# Fitting a minibinder to a bacterial PH domain-containing protein

The surface this binder covers is a largely helical face of a bacterial PH domain-containing protein, together with some neighbouring strands. The binder has 63 residues and meets it with two helices and their connecting loop. Structures and outcomes alike are computed: binding effects are predicted from modelled interfaces, not measured.

Target sequence: MPRNSSRLRLTPSPARLFFSRLWREGGGLILLLPALWLLPGMDPAGWIRWIIPVFAGYSVLISIGLRARVQRMALWLESDYLVNAPGTLRERRLALELLDASAGFSQDLPGRLLGSHRLRLKDGRWLRLDSCGFSAEQIRQLDQALKARQPFQ

Starting binder: SKEEKEEFVKFFTKLMKIQFLKEYIIIKLSSDDEDAEDRLKDLKEEKAEQFKVFFKFAKPLLN

Computed backbone of the complex, before any changes:
């Protein structure tokens, strides 16, 4: 059957996005605290007292832009396009014919560290999309849907 | 507590700058030039809003 009847609209969970960012980014800041101990003017024993305030402060900063980031991360799979950030000023439409469908929506080591996944273009380039906050099931659904969209069944 | 507030503000600002630099570098190393420009634009806008909000709340504490 030649018709595309499957549509998929993915929006990351705000809670999952918040906690994933907090652990990835806040954890990274906490791991940097011992390295800052080597800087002039930093109390070597005092950095431990900042662990909790740093997490608290950063969680507030993450919250400020959370809704906007959820909107920018949304992915809508339509008949001929994968639409990123639909309804926003940052909307991008990616023609499915330009994608190497066999690669799907895959993750590499930098993607594991940053919370992103990649699309393969037919010209050999990779396009990286934020995927932090999507569930494993959402990622699997998009991966399978991309791989299923071939010109002939 | 006032001294601690001032020390924390200066320290947290430094951490925010380091986090921005870290994210900037990772984007440059993990993306093609065209893809990187879009991602860096988003990063700069997000960090600008975060710095703006942080300094709005921090300004009274530095007095």
């Amino acid at each position: 059957m030649p018709r595309n009847s499957s549509r998929l609209r993915l929006t990351p969970s705000p809670a999952r996005l918040f906690f994933s960012r907090l652990w990835r980014e806040g954890g990274g800041l906490i791991l940097l605290l011992p390295a800052l101990w080597l800087l002039p003017g930093m109390d070597p024993a005092g950095w431990i007292r900042w662990i909790i305030p740093v997490f608290a402060g950063y969680s507030v900063l993450i919250s400020i832009g959370l809704r906007a980031r959820v909107q920018r991360m949304a992915l809508w799979l339509e008949s001929d396009y994968l639409v990123n950030a639909p309804g926003t000023l940052r909307e991008r439409r990616l023609a499915l014919e330009l994608l190497d469908a066999s690669a799907g929506f895959s993750q590499d080591l930098p993607g594991r560290l940053l919370g992103s996944h990649r699309l393969r273009l037919k010209d050999g380039r990779w396009l990286r999309l934020d995927s932090c906050g999507f569930s494993a099931e959402q990622i699997r659904q998009l991966d399978q849907a991309l791989k299923a969209r071939q010109p002939f069944q | 507590s006032k001294e601690e507030k001032e020390e924390f503000v200066k320290f947290f600002t430094k951490l925010m700058k380091i986090q921005f630099l870290k994210e900037y570098i990772i984007i440059k190393l993990s993306s093609d030039d065209e893809d990187a420009e879009d991602r860096l634009k988003d990063l700069k806008e997000e960090k600008a809003e975060q710095f703006k909000v942080f300094f709005k709340f921090a300004k009274p504490l530095l007095n």

Each step makes one or more swaps in the parent, the best binder so far, and is compared with it. Swaps carry forward only when the variant becomes the new parent.

## The loop and the first helix

Problem 1. How does E34I alter the way the binder recognises the target?

Solution. Predicted recognition improves, and this variant becomes the parent. In the binder's loop, E34 forms a salt bridge with target R125. Isoleucine instead rests against target R125, W126 and L127, and its backbone hydrogen-bonds to that of W126. Nonpolar packing and backbone pairing along this strand appear to outweigh the charge pair.

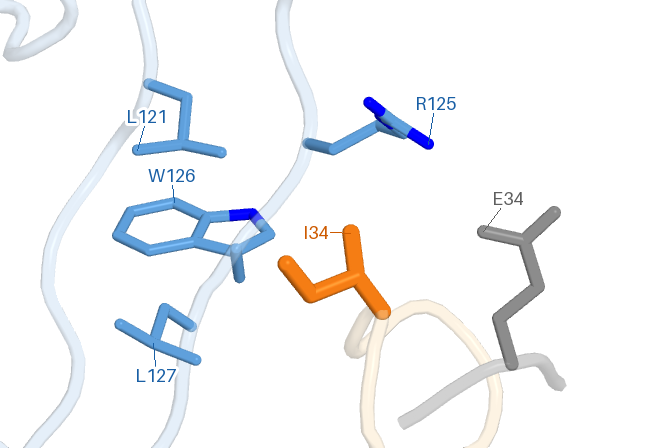
E34I beside target L121, R125, W126 and L127, with the old binder laid onto the new pose, the old side chain gray, the new one orange and target residues blue. The close-ups each come from a single predicted structure, whose polar contacts are dashed; the text follows the consensus of the predictions, so the two can differ.

Problem 2. Predict the direction in which L15Y/I26R shifts affinity.

Solution. Downward; predicted affinity drops. Both swaps lie in the binder's first helix. Y15 keeps target L29 and hydrogen-bonds to the backbone of target E25, but loses leucine's contact with V54. R26 touches only L114 of the target's nonpolar P110, L113 and L114 patch. The pose also shifts, so neither swap can be blamed alone.

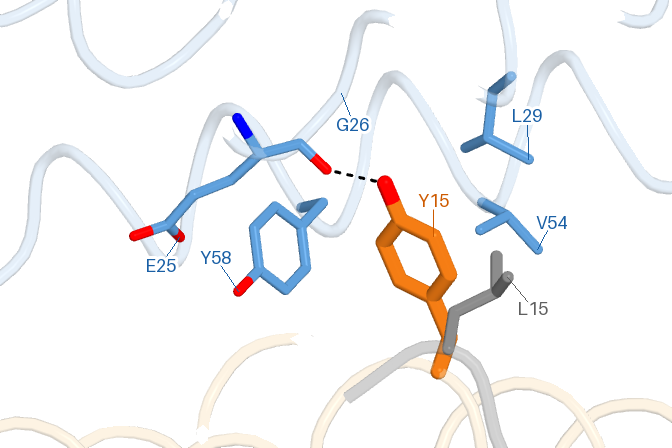
L15Y with target E25, G26, L29, V54 and Y58.

Problem 3. Only variants predicted to bind better are kept. Does I26L/I34E qualify?

Solution. It doesn't; predicted binding goes down. Binder L26 holds target L113 and L114 but releases P110. Binder E34 regains the salt bridge to target R125 at the expense of the strand packing and backbone bond. That reversal agrees with step 1, though leucine may contribute too.

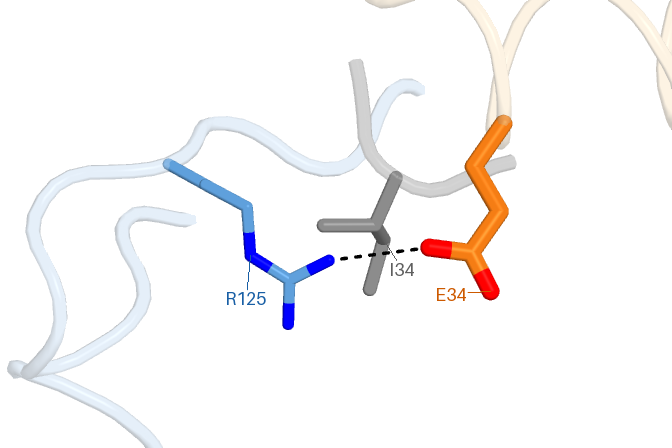
I34E near target R125, with the old binder laid onto the new pose.

Problem 4. Assess whether I26K damages or helps binding.

Solution. Predicted binding suffers badly. Binder K26 gives up target P110 and L113, retaining only L114, and binder I34 slips off target W126. Lysine brings a charge to a nonpolar patch and finds no hydrogen bond in this model, so the lost packing probably goes uncompensated.

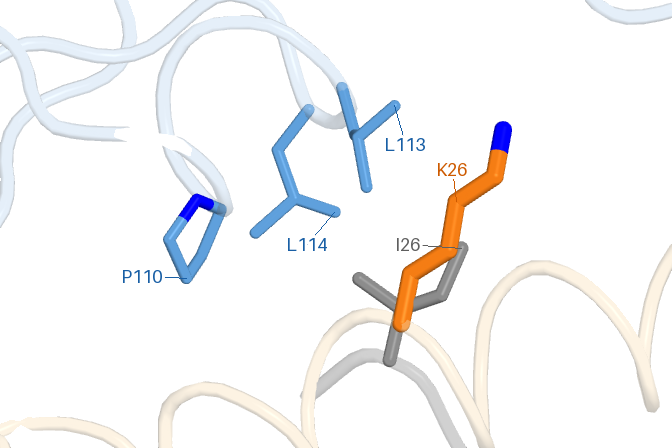
I26K against target P110, L113 and L114.

## The helical face and the strands

Problem 5. Does F11Y make this a better binder?

Solution. No, it is predicted to be about the same. In the first helix, binder F11 lies against target L33, W50 and V54, whereas Y11 touches M42 and its hydroxyl finds no partner. The contacts do not explain why this trade costs so little.

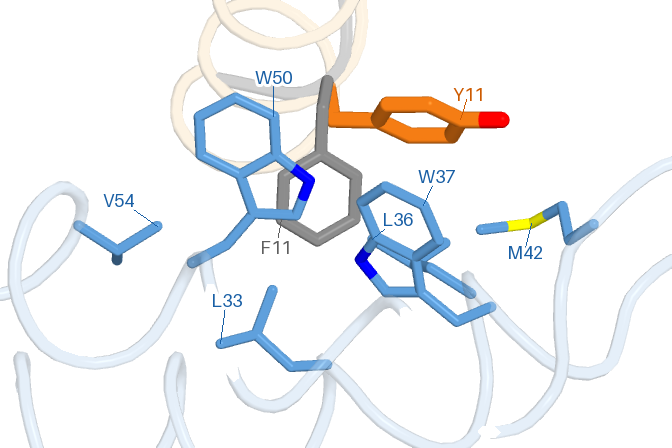
F11Y among target L33, L36, W37, M42, W50 and V54.

Problem 6. How does L15F/Q19N/V53I alter recognition of the target?

Solution. Modelled recognition improves, giving a new parent. Binder F15 keeps target L29 and V54 and spreads its ring over G26, W47 and Y58. The shorter binder N19 stays against target E25 and adds a hydrogen bond to its backbone. In the second helix, binder I53 adds target L61 to valine's contact with I64. Fuller packing plausibly helps, but this step cannot divide the credit.

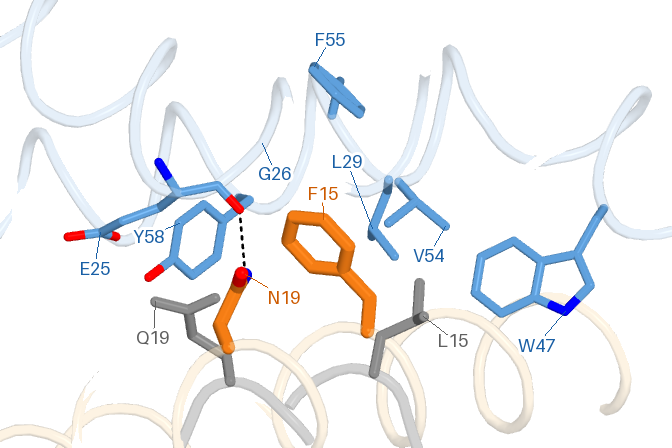
L15F and Q19N with target E25, G26, L29, W47, V54, F55 and Y58.

Problem 7. Which way does F11Y/S30T shift affinity?

Solution. Neither way; predicted affinity barely changes. In this parent, binder F11 sits against target D43, G46, W47 and W50. Tyrosine preserves most of that packing and hydrogen-bonds to D43. Binder T30, at the end of the first helix, adds target R128 to serine's contact with P110. These additions bring no evident gain.

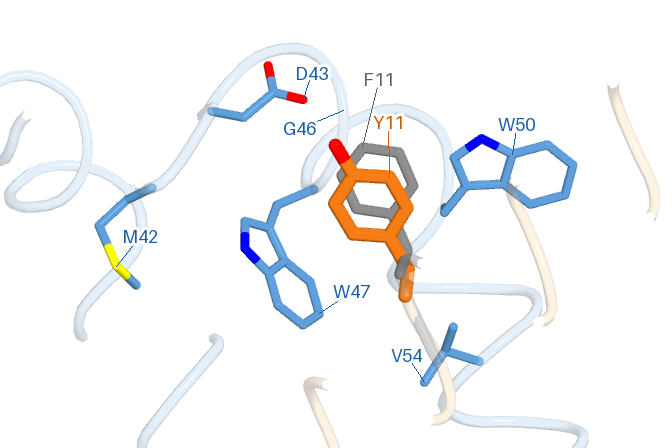
F11Y with target M42, D43, G46, W47, W50 and V54.

Problem 8. Does I34Y/D35N qualify as an improvement?

Solution. It doesn't; predicted binding is flat. Like isoleucine, binder Y34 lies on target L121, R125 and L127 and keeps the backbone bond to W126, suggesting room for a ring here. Binder N35 trades aspartate's salt bridge with target R92 for a hydrogen bond to the R128 backbone, while binder D38 picks up R92.

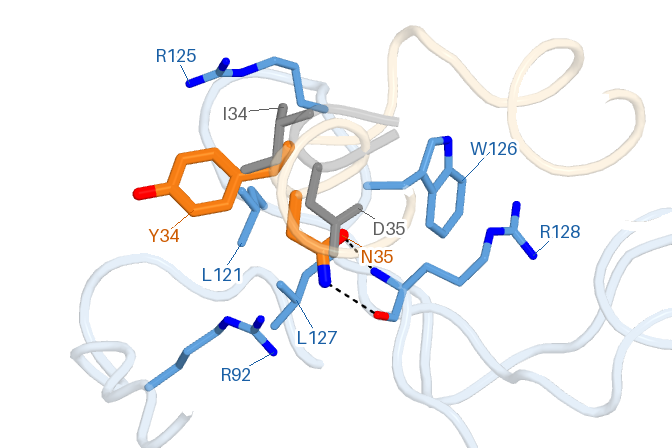
I34Y and D35N with target R92, L121, R125, W126, L127 and R128.

Problem 9. Assess whether F11Y/F15M damages or helps binding.

Solution. Predicted binding suffers. Binder M15 retains target L29, V54 and Y58 but leaves G26 and W47. Binder Y11 stays on target G46, W47 and W50, without a bond to D43. Since F11Y makes little difference in steps 5 and 7, losing the flat ring at position 15 is the likelier cause.

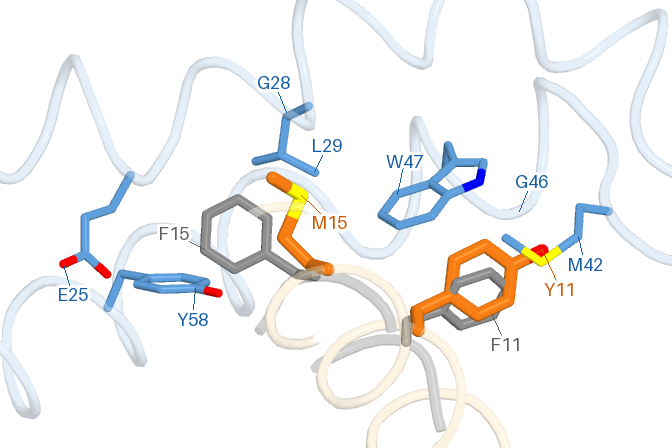
F15M and F11Y with target E25, G28, L29, M42, G46, W47 and Y58.

Problem 10. Does F11Y/F12M make this a better binder?

Solution. Yes, by prediction, and it becomes the parent. Binder Y11 hydrogen-bonds to target D43. Next to it, M12 covers the same target residues as phenylalanine: V54, G57, Y58 and L61. Binder F54 also reaches target L61. Flexible methionine may settle better into this shallow site, but it is not tested alone, so the gain belongs to the pair.

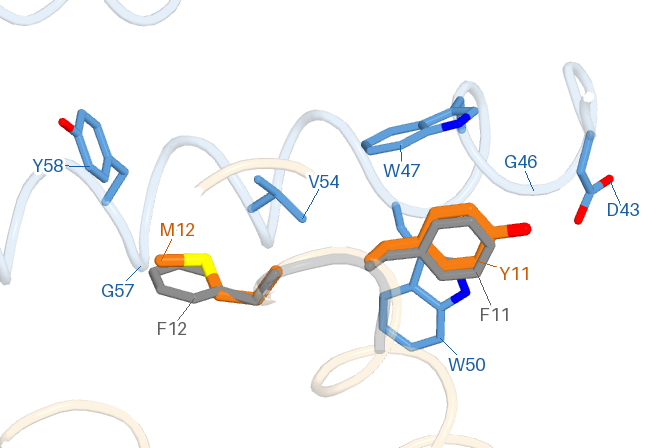
F11Y and F12M with target D43, G46, W47, W50, V54, G57 and Y58.

## The leucine patch and its neighbours

Problem 11. How does M16L/I25F/I26K alter recognition of the target?

Solution. Predicted recognition is essentially unchanged. Binder L16 adds target Y58 to methionine's contact with L61, and binder position 25 makes no lasting contact either way. K26 loses target P110 but, unlike in step 4, keeps L113 and hydrogen-bonds to the backbones of target R24 and L113. Those bonds may offset the lost packing.

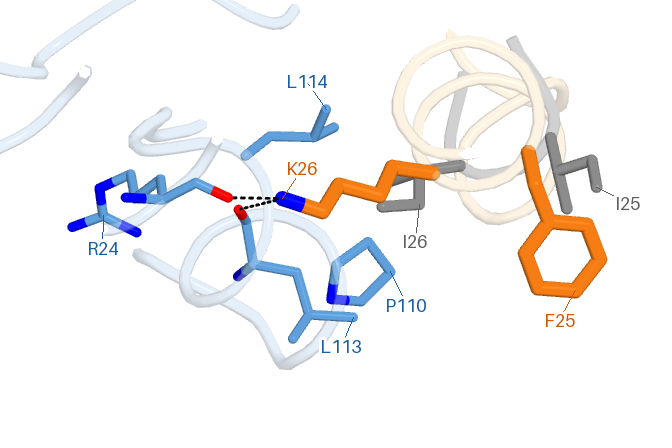
I26K and I25F with target R24, P110, L113 and L114.

Problem 12. Predict the direction in which F15L shifts affinity.

Solution. Downward; computed affinity drops. Binder L15 holds target L29 and Y58 but no longer reaches E25, G26, W47 or V54, and binder Y11 loses its bond to target D43. This single swap shows that phenylalanine matters in this parent, probably because its ring spans a site that leucine underfills.

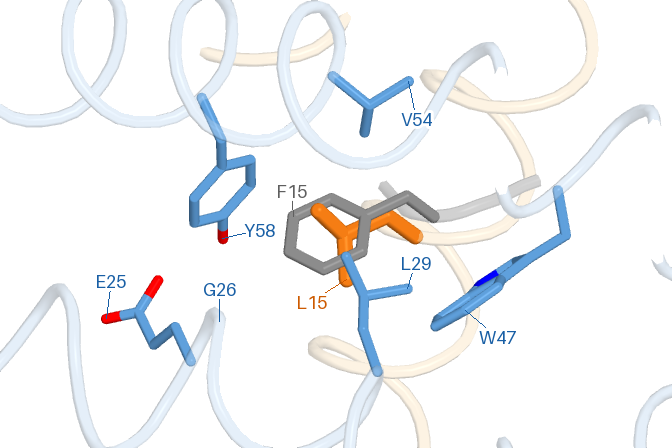
F15L among target E25, G26, L29, W47, V54 and Y58.

Problem 13. Does I26K/D35N earn a place by improving binding?

Solution. It doesn't; predicted binding is flat. Binder K26 leaves target P110, stays on L113 and L114, and bonds to the L113 backbone. Binder N35 again exchanges target R92 for the R128 backbone. Lysine seems tolerable when its charged tip has a partner.

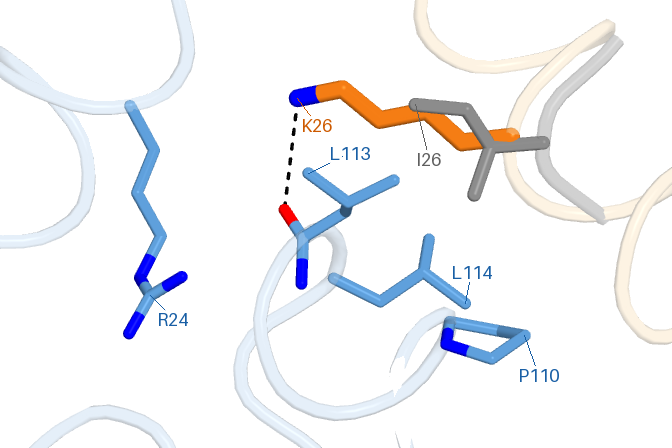
I26K with target R24, P110, L113 and L114.

Problem 14. Assess what K14I/I26K/D35N does to binding.

Solution. Predicted binding is stable. In the first helix, binder I14 drops lysine's contact with target W47. K26 bonds to the backbones of target R24 and L113, and N35 to that of R128. Binder Y11 also loses its bond to target D43, which suggests that neither this bond nor the K14 contact is essential.

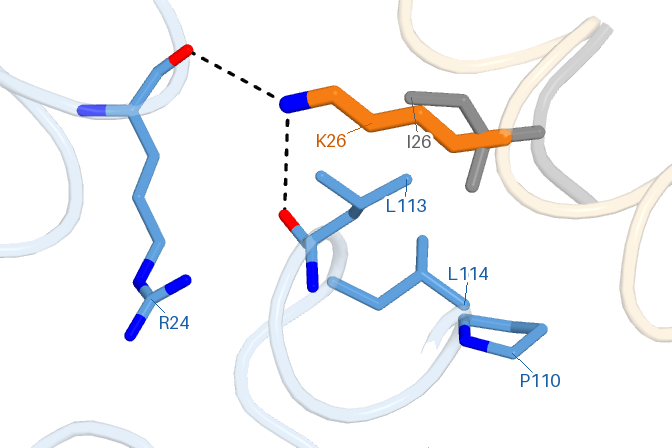
I26K beside target R24, P110, L113 and L114.

Problem 15. Does D35N make this a better binder?

Solution. No, it is predicted to be no different. Binder N35 stays on target L127 and bonds to the R128 backbone, while binder D38 takes over the R92 salt bridge, probably covering the loss. With D35N neutral alone, it is unlikely to be hiding a large lysine penalty in steps 13 and 14.

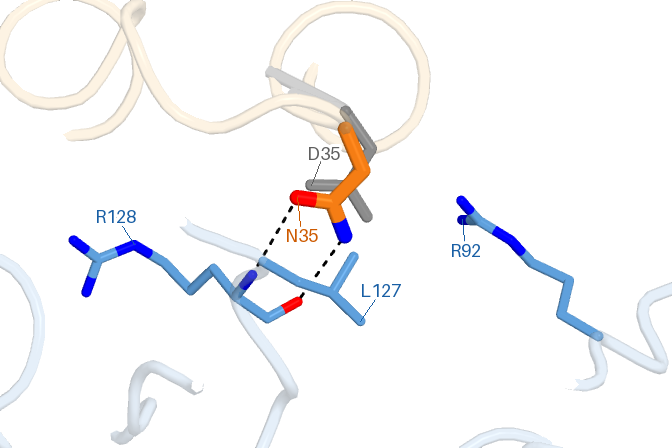
D35N with target R92, L127 and R128.

## Along both helices

Problem 16. How does F15W/E45Y alter recognition of the target?

Solution. Predicted recognition worsens. Binder W15 keeps most of phenylalanine's contacts, leaves target E25 and extends to G28 and L32. In the second helix, binder Y45 only grazes target R90, where glutamate has no lasting contact. Tryptophan may be too bulky, but the contacts show no clear cause and either swap could be responsible.

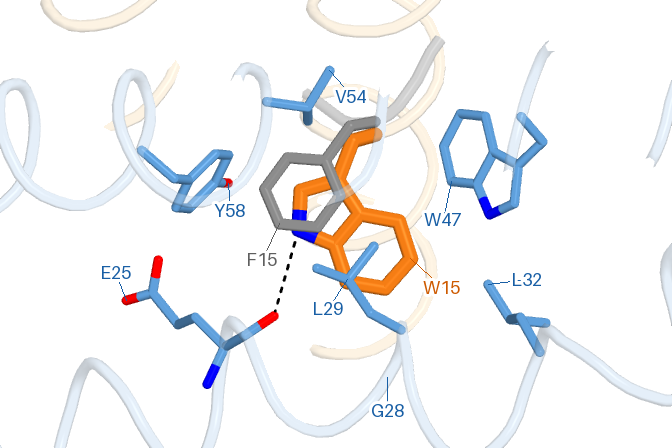
F15W among target E25, G28, L29, L32, W47, V54 and Y58.

Problem 17. Which way does K17T/D35N shift affinity?

Solution. Neither way; expected affinity stays about level. Binder position 17, in the first helix, does not engage the target steadily as lysine or threonine. N35 repeats its exchange of target R92 for the R128 backbone, already neutral alone.

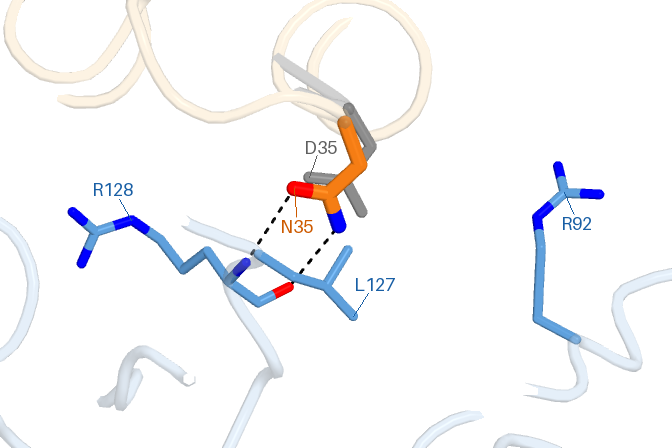
D35N beside target R92, L127 and R128.

Problem 18. Does Y11P qualify as an improvement?

Solution. It doesn't; predicted binding goes down. Binder P11 still touches target W47 and W50 but loses D43 and G46. Nearby, binder E4 and E7 lose contacts with target W50, and binder K14 leaves W47. Proline lacks both an aromatic ring and the backbone NH a helix needs, so it probably unsettles this whole stretch.

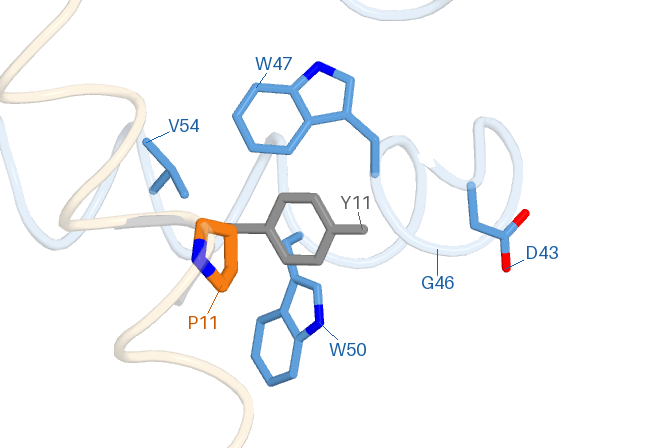
Y11P with target D43, G46, W47, W50 and V54.

Problem 19. Assess whether E45D damages or helps binding.

Solution. It does neither; predicted binding is stable. Binder E45 has no lasting target contact in this parent, and D45 merely brushes target R90. Shortening an acid at the margin of the interface apparently matters little.

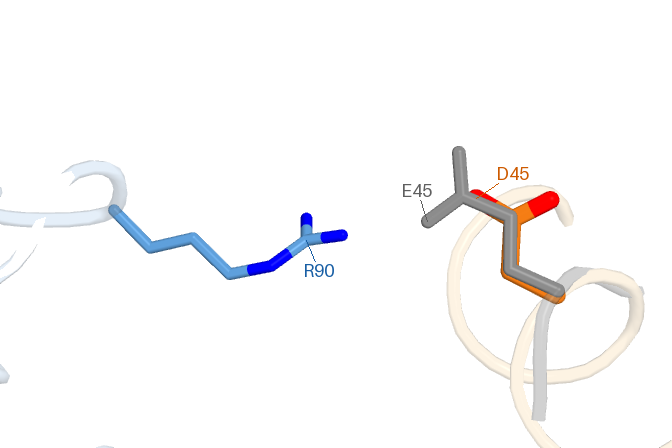
E45D near target R90.

## What this target wants

The best design comes from step 10 and carries F11Y/F12M/L15F/Q19N/E34I/V53I. It is predicted to bind far better than the starting binder, and its modelled interface is a confident one.

Final binder: SKEEKEEFVKYMTKFMKINFLKEYIIIKLSSDDIDAEDRLKDLKEEKAEQFKIFFKFAKPLLN

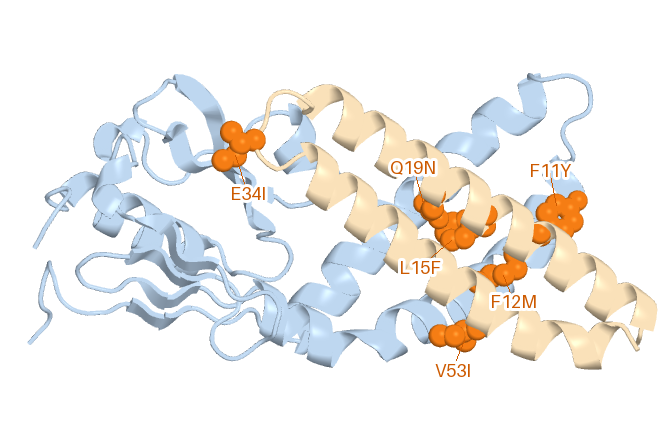
The whole final complex, with the target pale blue, the binder pale orange and side chains that differ from the start as orange spheres.

On the target's helical face, the predictions favor an aromatic ring at binder position 11, against target W47 and W50, and phenylalanine at 15, spanning target G26, L29, W47, V54 and Y58. Binder M12, N19 and I53 belong to favorable combinations, though their separate contributions are unknown.

Toward the strands, the predictions favor isoleucine at binder position 34, along target R125 to L127, with tyrosine apparently acceptable. Isoleucine at 26 is the dependable choice for target P110, L113 and L114; lysine is tolerated only in models where it finds a backbone partner. Binder positions 14, 17, 25, 35 and 45 accept some variation.

The predictions argue against proline at binder position 11, leucine and probably methionine at 15, glutamate at 34, and an unpartnered charge at 26. Tyrosine and tryptophan at 15 fare poorly too, though only in combination with other swaps. Overall, they favor well-fitted nonpolar side chains over simply adding contacts.